Engineer: A tryptophan on one of the target's helices stands out at this site, next to a stretch of loop bearing leucine and glycine. The protein is pyruvate formate-lyase 1-activating enzyme from the Patescibacteria group, possibly just one domain of it.

The target sequence is MVQIAGYLKTSLIEWPGKIAAVIFVPGCNFRCPFCHNSDLSDPQKQPKLTFFEEGEIFADLKKRQKWVDAIVVTGGEPTLQPELAGFLKELKKMGFLTMIETNGSKPETITRLLKDGLIDFVAMDYKGNFDNYQNFINVKCQMSNVKSSMELILKSGIGCEFRTTVVPGLHNEKILIQMAGEIRSLIENCKLKIVNYRWVLQNFRPTNCLDLRFSELKPFTSGELKQSLKIVQKIIPTAEIRGD

The starting design, a 70-residue minibinder, is MSASERVLARLDEVADEVFTSPKADDEIKYHMRRNLKFYQDAEDDGELENPDFVEFMMTSLSLIMELLNS

In silico complex, binder last:
């Protein structure tokens, strides 16, 4: 069974243009200091979690099938749940569109979900520039896995977006330009003709961060973020700000 | 006041706000039109007092107002 630590019955913002329910799983293999979901991602907080019964969730979704378009699986990291594919398969049988929000650390899992037609949209975290990725996630990571996940998602033909939380002290204009160049290089190296993607910049929120020192940072102003957006849009025209 | 009367009152209030506001983009108007359709379908199906429908509608209308005012 998938572990379900949170259930939001209705959201208009998690999947723009859709009425979505949101499912939050516990556990993450990254330790991003700016993580807003420290209650789900911190292993020391996991024993204190209470979980929903999977059957209870399916029963509630059955009542909502007429109104809810889609299910978003997020939280910690959904690809760490061994039963994720089976869970998504049941959601698809009920007629829902499905999205996962993933850090991209498990390209093998993403490959299987794509091949089995279990996801209709992928939102993948793209935390920072590849050379310094460890600074953003605060763990050792094989960068080939993150790059492979981005390539797999781009090649899949499904709708997708890469999301970057823009954090003072971790990101700046030079970093964002480098990241834009990295996305462009991935597309060129994969020789992709038509790609259905966007790059979403999100402002940092200094609340409930995994690293408490990050809760004291002052976020970029809307004007600063918009100026950075104008610059990177010259490289990645699909780049946008969300949640200004 | 009955549950269906509360939903209709809220529906009319939110519709007036959405369709008169310069802040309402195409996405917000789309969500508003969907809620109008949900209400009409529930009326046609005799479901206006269904507590699951009422809870969904009141939540959806409140979320539309949050989008409008953000």
């Amino acid at each position: 069974m998938v572990q379900i630590a949170g259930y939001l019955k209705t959201s208009l913002i998690e999947w723009p243009g859709k009425i979505a329910a949101v499912i939050f799983v516990p556990g993450c293999n990254f330790r991003c200091p700016f993580c807003h979901n420290s209650d789900l991602s911190d292993p020391q907080k996991q024993p204190k979690l209470t979980f929903f019964e999977e059957g209870e969730i399916f029963a509630d979704l059955k009542k909502r099938q007429k109104w809810v378009d889609a299910i978003v699986v997020t939280g910690g990291e959904p690809t760490l749940q061994p039963e994720l594919a089976g869970f998504l398969k049941e959601l698809k049988k009920m007629g829902f569109l499905t999205m996962i929000e993933t850090n991209g650390s498990k390209p093998e899992t993403i490959t299987r979900l794509l091949k089995d037609g279990l996801i209709d949209f992928v939102a993948m975290d793209y935390k920072g520039n590849f050379d310094n990725y460890q600074n953003f996630i605060n763990v050792k990571c094989q960068m080939s896995n993150v790059k492979s996940s981005m390539e797999l998602i781009l090649k899949s033909g499904i709708g997708c977006e890469f999301r970057t939380t823009v954090v003072p002290g971790l990101h700046n204009e030079k970093i964002l330009i480098q990241m834009a160049g990295e996305i462009r290089s991935l597309i060129e190296n994969c020789k992709l003709k038509i790609v259905n993607y966007r790059w979403v910049l999100q402002n940092f929120r200094p609340t409930n961060c995994l690293d408490l020192r990050f809760s004291e940072l002052k976020p970029f102003t809307s004007g600063e973020l918009k100026q950075s957006l104008k610059i990177v849009q010259k490289i990645i025209p699909t780049a946008e700000i969300r949640g200004d | 006041m009955s549950a269906s009367e509360r939903v209709l009152a809220r529906l009319d209030e939110v519709a007036d706000e959405v369709f008169t506001s310069p802040k309402a983009d195409d996405e917000i108007k789309y969500h508003m039109r969907r809620n109008l359709k949900f209400y009409q379908d529930a009326e046609d199906d005799g479901e206006l007092e269904n507590p699951d429908f009422v809870e969904f509608m009141m939540t959806s209308l409140s979320l539309i107002m949050e989008l409008l005012n953000s």

How do they meet?

Analyst: All structures and binding changes here are computed, not measured. The binder's second and third helices cover that tryptophan, Trp67, along with the target's Ile19 on a strand and Leu12 and Gly17 in the loop. Salt bridges reach the target's Arg64 and Asp69.

Engineer: Each step modifies the incumbent, the best design so far. What about Tyr30→Trp/Phe56→Trp? The binder's Tyr30 grazes the target's Gly17, and Phe56 packs against its Ile19 and Trp67.

Analyst: The variant is predicted to bind far more weakly, and no reliable pose emerges. The larger rings may not fit, though either substitution could be responsible.

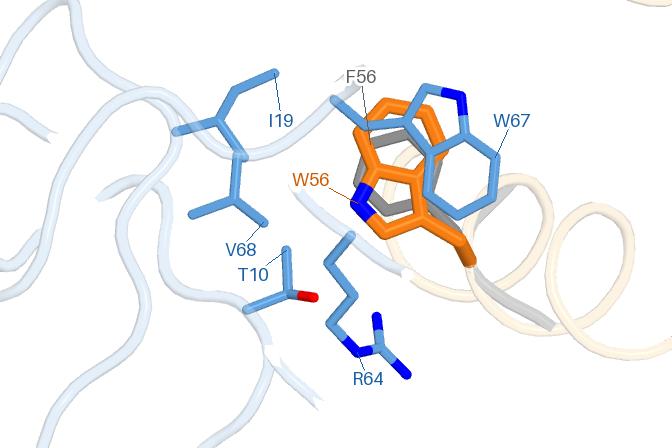
Phe56→Trp overlaid on the incumbent's pose near Ile19 and Trp67, with the old side chain gray, the new one orange and target residues blue. Only one of the repeated predictions is pictured each time, with dashes for its possible hydrogen bonds; only those that persist from model to model count as bonds in the text.

Engineer: And His31→Phe/Asp45→Glu? His31 lies against the target's Leu12 and Gly17, while Asp45 has no lasting contact.

Analyst: This outperforms in silico and becomes the incumbent. Phe31 keeps those contacts and adds the target's Lys18 and Ile19. Glu45 forms a salt bridge with target Lys66, and Glu55 gains one with target Lys9. A less polar ring and a longer acid both plausibly help, so neither gets sole credit.

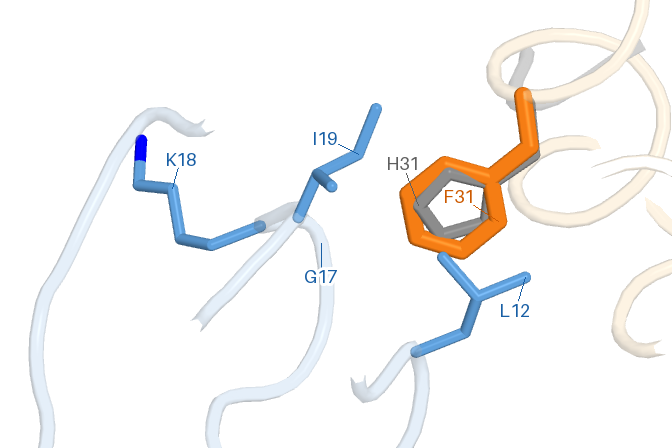
His31→Phe beside the target's Leu12, Gly17, Lys18 and Ile19.

Engineer: Take Phe38→Asp/Glu55→Asp. Phe38 rests on the target's Ile19 and Trp67, and Glu55 pairs with its Lys9 and Arg64.

Analyst: It underperforms badly in silico. Asp38 only brushes Trp67, Asp55 keeps just the Arg64 bridge, and the binder's Glu27 stops packing on target Gly17. Replacing an aromatic ring with a charge on a hydrophobic patch is probably costly.

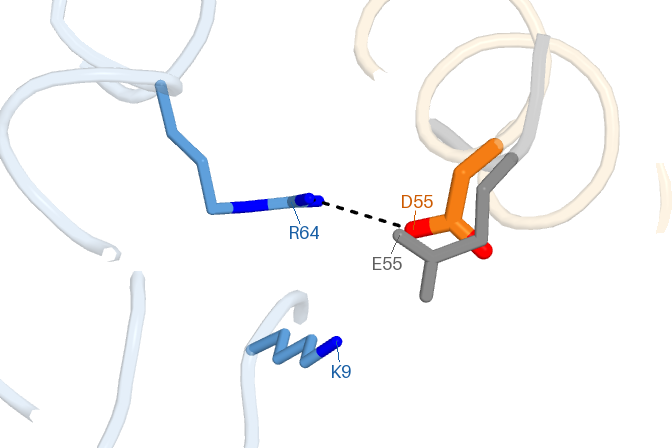
Glu55→Asp with the target's Lys9 and Arg64.

Engineer: What does Phe31→His/Ile64→Met do? Phe31 covers the target's Leu12 and Gly17 through Ile19, and Ile64 skims Leu12.

Analyst: Predicted binding is much weaker, with no dependable pose. Losing the phenylalanine's broader packing may contribute, but the starting design docks with histidine there, so that is an incomplete explanation.

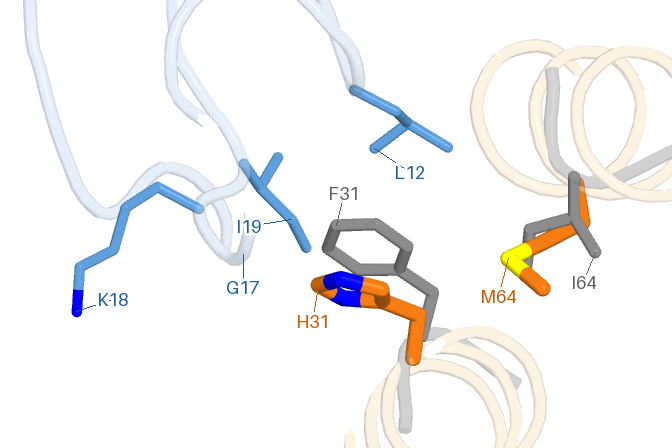
Phe31→His/Ile64→Met superimposed on the incumbent's pose, with the target's Leu12, Gly17, Lys18 and Ile19.

Engineer: How about Glu17→Leu/Met32→Leu? Neither binder residue steadily touches the target.

Analyst: The pair is predicted to bind more tightly and is carried forward. Neither leucine makes steady contact either, so the interface doesn't explain it. Leucine favors helices and might stabilize the binder's fold.

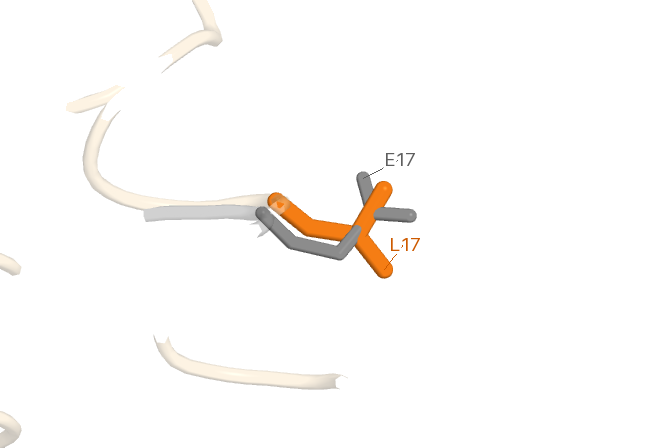
Glu17→Leu, with no target residue near enough to draw.

Engineer: Then Phe19→Lys/Lys23→Arg/Asn35→His, again at binder positions without regular target contact?

Analyst: In silico it outperforms the incumbent and replaces it. His35 lightly touches the target's Ile19, and the binder's Ile64 now packs on target Leu12, while Lys19 and Arg23 stay clear of the interface. The fit may be snugger, but no single substitution can be credited.

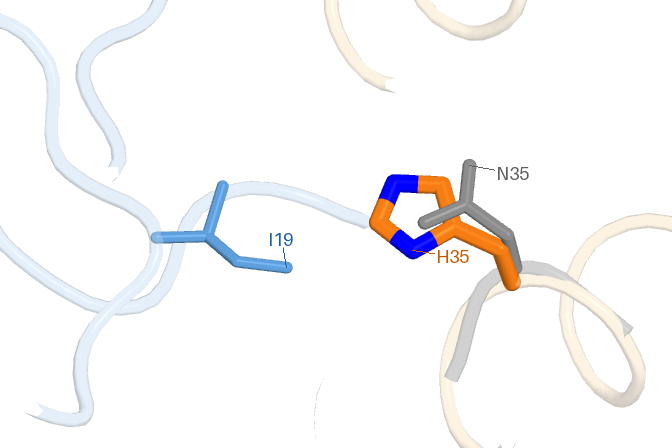
Asn35→His next to the target's Ile19.

Engineer: Consider Glu27→Pro/Glu55→Asp/Thr59→Ala. Glu27 packs on the target's Pro16 and Gly17 and hydrogen-bonds to the Gly17 backbone. Glu55 bridges to target Arg64, and Thr59 grazes target Thr10.

Analyst: That combination is predicted to bind more weakly. Pro27 and Ala59 lose steady contact, although Asp55 holds its bridge and the binder's Asp52 gains packing on target Lys63. Proline cannot supply that hydrogen bond, which may account for part of the loss.

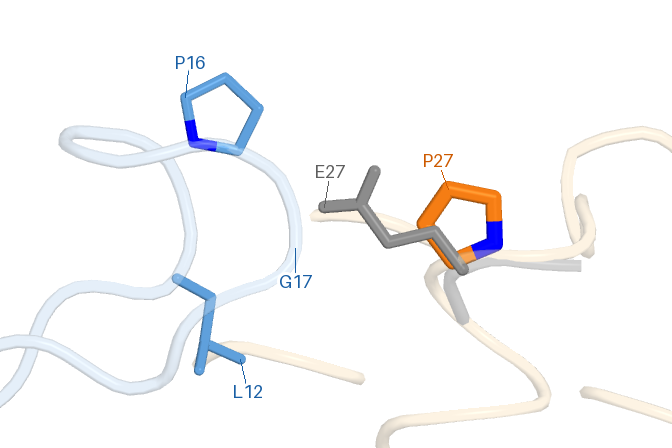
Glu27→Pro near the target's Leu12, Pro16 and Gly17.

Engineer: What of Phe53→Ile/Thr59→Ser/Leu63→His? On the target, Phe53 contacts Trp67, Thr59 brushes Thr10, and Leu63 sits against Thr10 and Leu12.

Analyst: It underperforms by a wide margin in silico. Ile53 and Ser59 keep the same partners. His63 packs on target Ser11 and Leu12 and hydrogen-bonds to the Leu12 backbone, and Glu55 bridges to Lys9, but the binder's Phe38 leaves Ile19. The new polar contacts apparently fail to repay the disturbed hydrophobic packing.

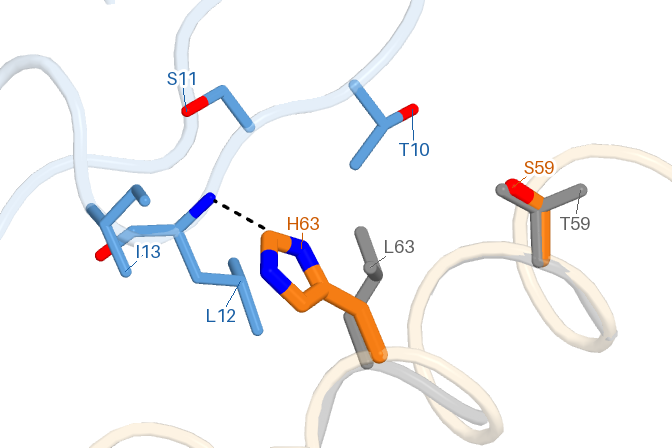
Leu63→His/Thr59→Ser along the target's Thr10, Ser11, Leu12 and Ile13.

Engineer: And Arg6→Glu/Asp16→Glu, on the binder's first helix, where neither has a steady target partner?

Analyst: Predicted binding is essentially unchanged, so the incumbent stays. Neither glutamate engages the target, which probably explains why even a charge reversal is tolerated.

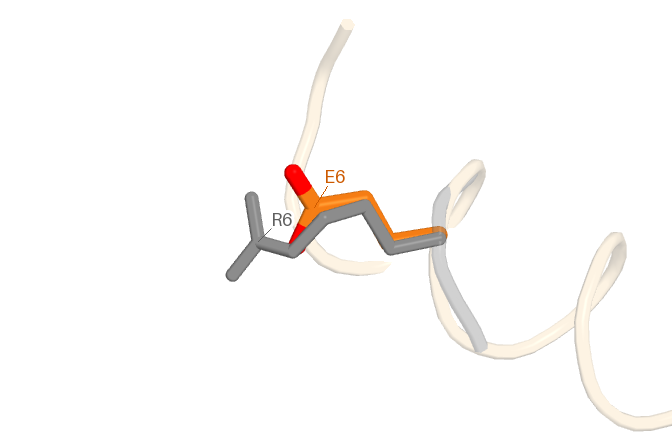
Arg6→Glu, with no target residue within drawing distance.

Engineer: Suppose Arg34→Phe/Asp52→Lys. Arg34 makes a salt bridge with the target's Asp69, and Asp52 leans on its Trp67.

Analyst: A steep drop in binding is predicted, and the binder finds no convincing pose. Phenylalanine cannot pair with Asp69, and Lys52 may be repelled by the target's lysines and arginine around Trp67. Either could matter.

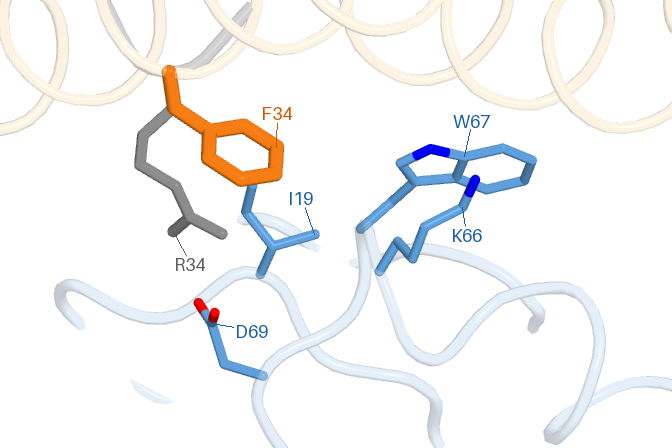
Arg34→Phe placed on the incumbent's pose, with the target's Ile19, Lys66, Trp67 and Asp69.

Engineer: How does Arg34→Met/Phe56→Glu/Leu67→Lys fare? The old residues meet the target at Asp69, at Ile19 and Trp67, and at Leu12, respectively.

Analyst: It is predicted to bind far more weakly, with no trustworthy placement. It removes the charge partner of Asp69 and puts charges at hydrophobic contacts, so there are several plausible causes.

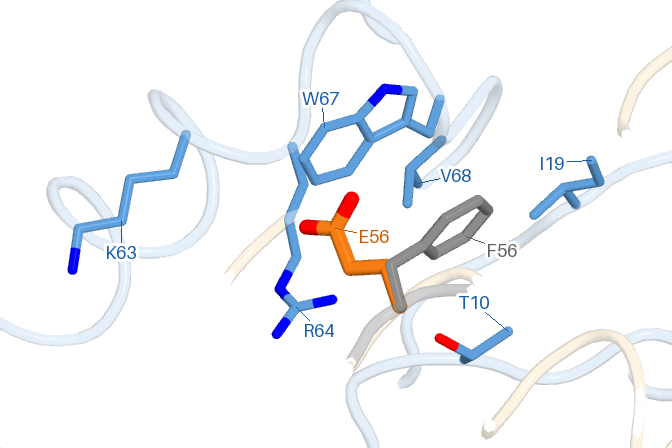
Phe56→Glu laid onto the incumbent's pose near the target's Ile19, Arg64 and Trp67.

Engineer: What happens with Glu55→Met/Ile64→Met? Glu55 pairs with the target's Arg64, and the binder's Ile64 packs on target Leu12.

Analyst: This one underperforms in silico. Met55 merely skims the target's Lys9 and Arg64, whereas Met64 stays on Leu12 and the binder's Leu67 adds target Ile13. The missing salt bridge is the likelier cause.

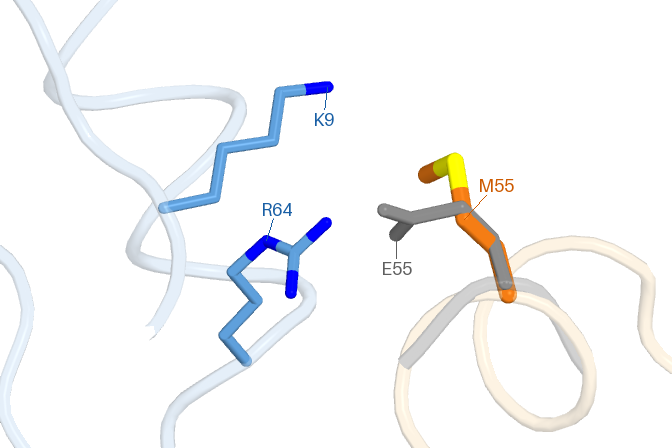
Glu55→Met facing the target's Lys9 and Arg64.

Engineer: And Asp12→Glu/Thr59→Asp? The binder's Asp12 has no stable contact, and Thr59 just reaches the target's Thr10.

Analyst: The variant roughly ties in silico and isn't kept. Neither new residue holds a contact, though the binder's Asp52 picks up target Lys63 and Glu55 pairs with target Lys9. The light touch on Thr10 seems dispensable.

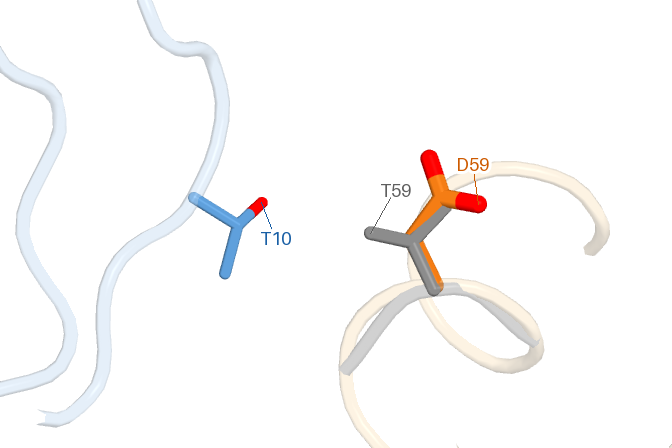
Thr59→Asp near the target's Thr10.

Engineer: Take Phe38→Leu/Glu45→Thr. Phe38 packs against the target's Ile19 and Trp67, and Glu45 bridges to its Lys66.

Analyst: Binding is predicted to be much weaker. Leu38 only grazes Lys66 and Trp67, and Thr45 loses the bridge. The binder's Arg34 gains a hydrogen bond to the Trp67 backbone and Glu47 packs on that residue, apparently without compensating. Hydrophobicity alone may not suffice at 38, though the lost bridge confounds that reading.

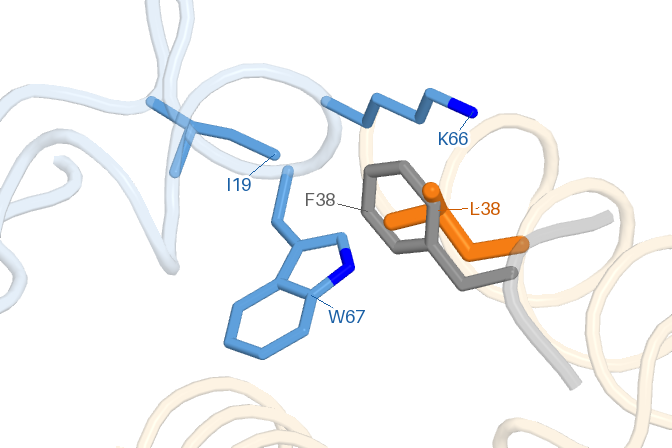
Phe38→Leu with the target's Ile19, Lys66 and Trp67.

Engineer: What about Phe38→Gln/Phe56→Val, where both old rings lie on the target's Ile19 and Trp67?

Analyst: In silico it underperforms severely, and no credible pose forms. A polar amide and a small branched side chain probably leave that patch poorly covered.

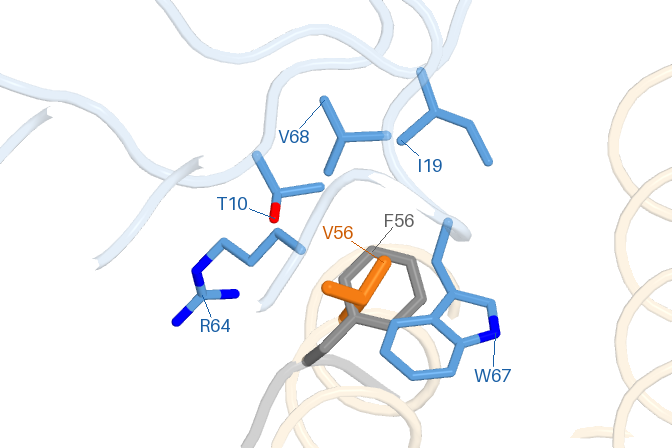
Phe56→Val set on the incumbent's pose near the target's Ile19, Trp67 and Val68.

Engineer: And Phe38→Tyr/Phe56→Met/Ile64→Tyr? That changes the same rings on Ile19 and Trp67, plus the binder's contact with target Leu12 from position 64.

Analyst: The design is predicted to bind far more weakly and lacks a reliable pose. These side chains are all sizable, so shape may matter as much as bulk: tyrosine adds a hydroxyl to accommodate, and methionine has no flat face. The individual effects can't be separated.

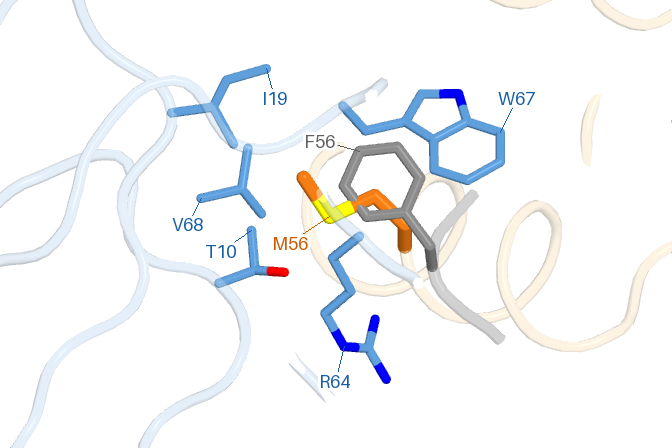
Phe56→Met overlaid on the incumbent's pose near the target's Ile19, Arg64 and Trp67.

Engineer: How about Lys29→Ala/Thr59→Asp/Ile64→Met? Lys29 has no steady partner, Thr59 brushes the target's Thr10, and Ile64 rests on its Leu12.

Analyst: Predicted binding stays about level, and the incumbent remains. Ala29 and Asp59 make no steady contact, and Met64 keeps Leu12. The binder's Leu67 trades Leu12 for target Ile13, while Asp52 and Glu55 pick up target Lys63 and Lys9, respectively. Met64 thus looks tolerable, which points toward His31 and Met55 as the liabilities in its earlier pairings.

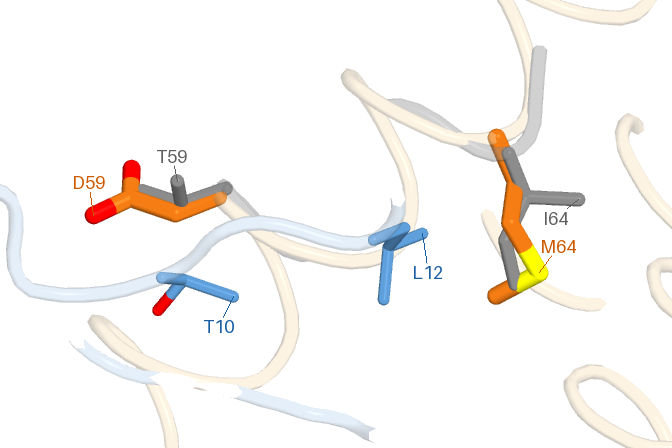
Ile64→Met/Thr59→Asp with the target's Thr10 and Leu12.

Engineer: Which design is best overall?

Analyst: The one carrying Glu17→Leu/Phe19→Lys/Lys23→Arg/His31→Phe/Met32→Leu/Asn35→His/Asp45→Glu. It is predicted to bind far more tightly than the start, with a confidently modelled interface.

Its sequence is MSASERVLARLDEVADLVKTSPRADDEIKYFLRRHLKFYQDAEDEGELENPDFVEFMMTSLSLIMELLNS

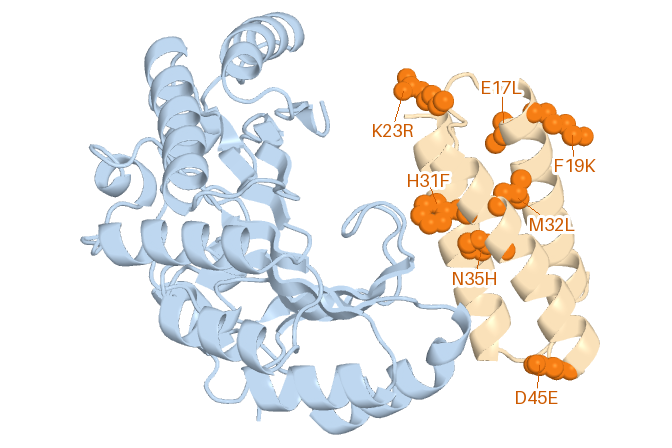
The whole final complex, with the target pale blue, the binder pale orange and side chains that differ from the start as orange spheres.

Engineer: So what does this target want from a binder?

Analyst: The predictions favor a hydrophobic center, with phenylalanines at binder positions 38 and 56 over the target's Ile19 and Trp67, and Phe53 and Asp52 also against Trp67. They favor another phenylalanine at 31, spanning target Leu12 and Gly17 through Ile19, and nonpolar side chains at 63, 64 and 67 around Leu12.

At the edges they favor complementary charges: binder Arg34 for target Asp69, Glu45 for Lys66 and Glu55 for Arg64, with Glu27 hydrogen-bonding to the target's Gly17 backbone. Binder position 59 and the first-helix positions 6, 12 and 16 appear tolerant.

Since the substitutions come in groups, these preferences are inferences. The predictions argue against resizing the central phenylalanines, putting polar or charged groups on the hydrophobic patches, placing proline at 27, and giving up the salt bridges.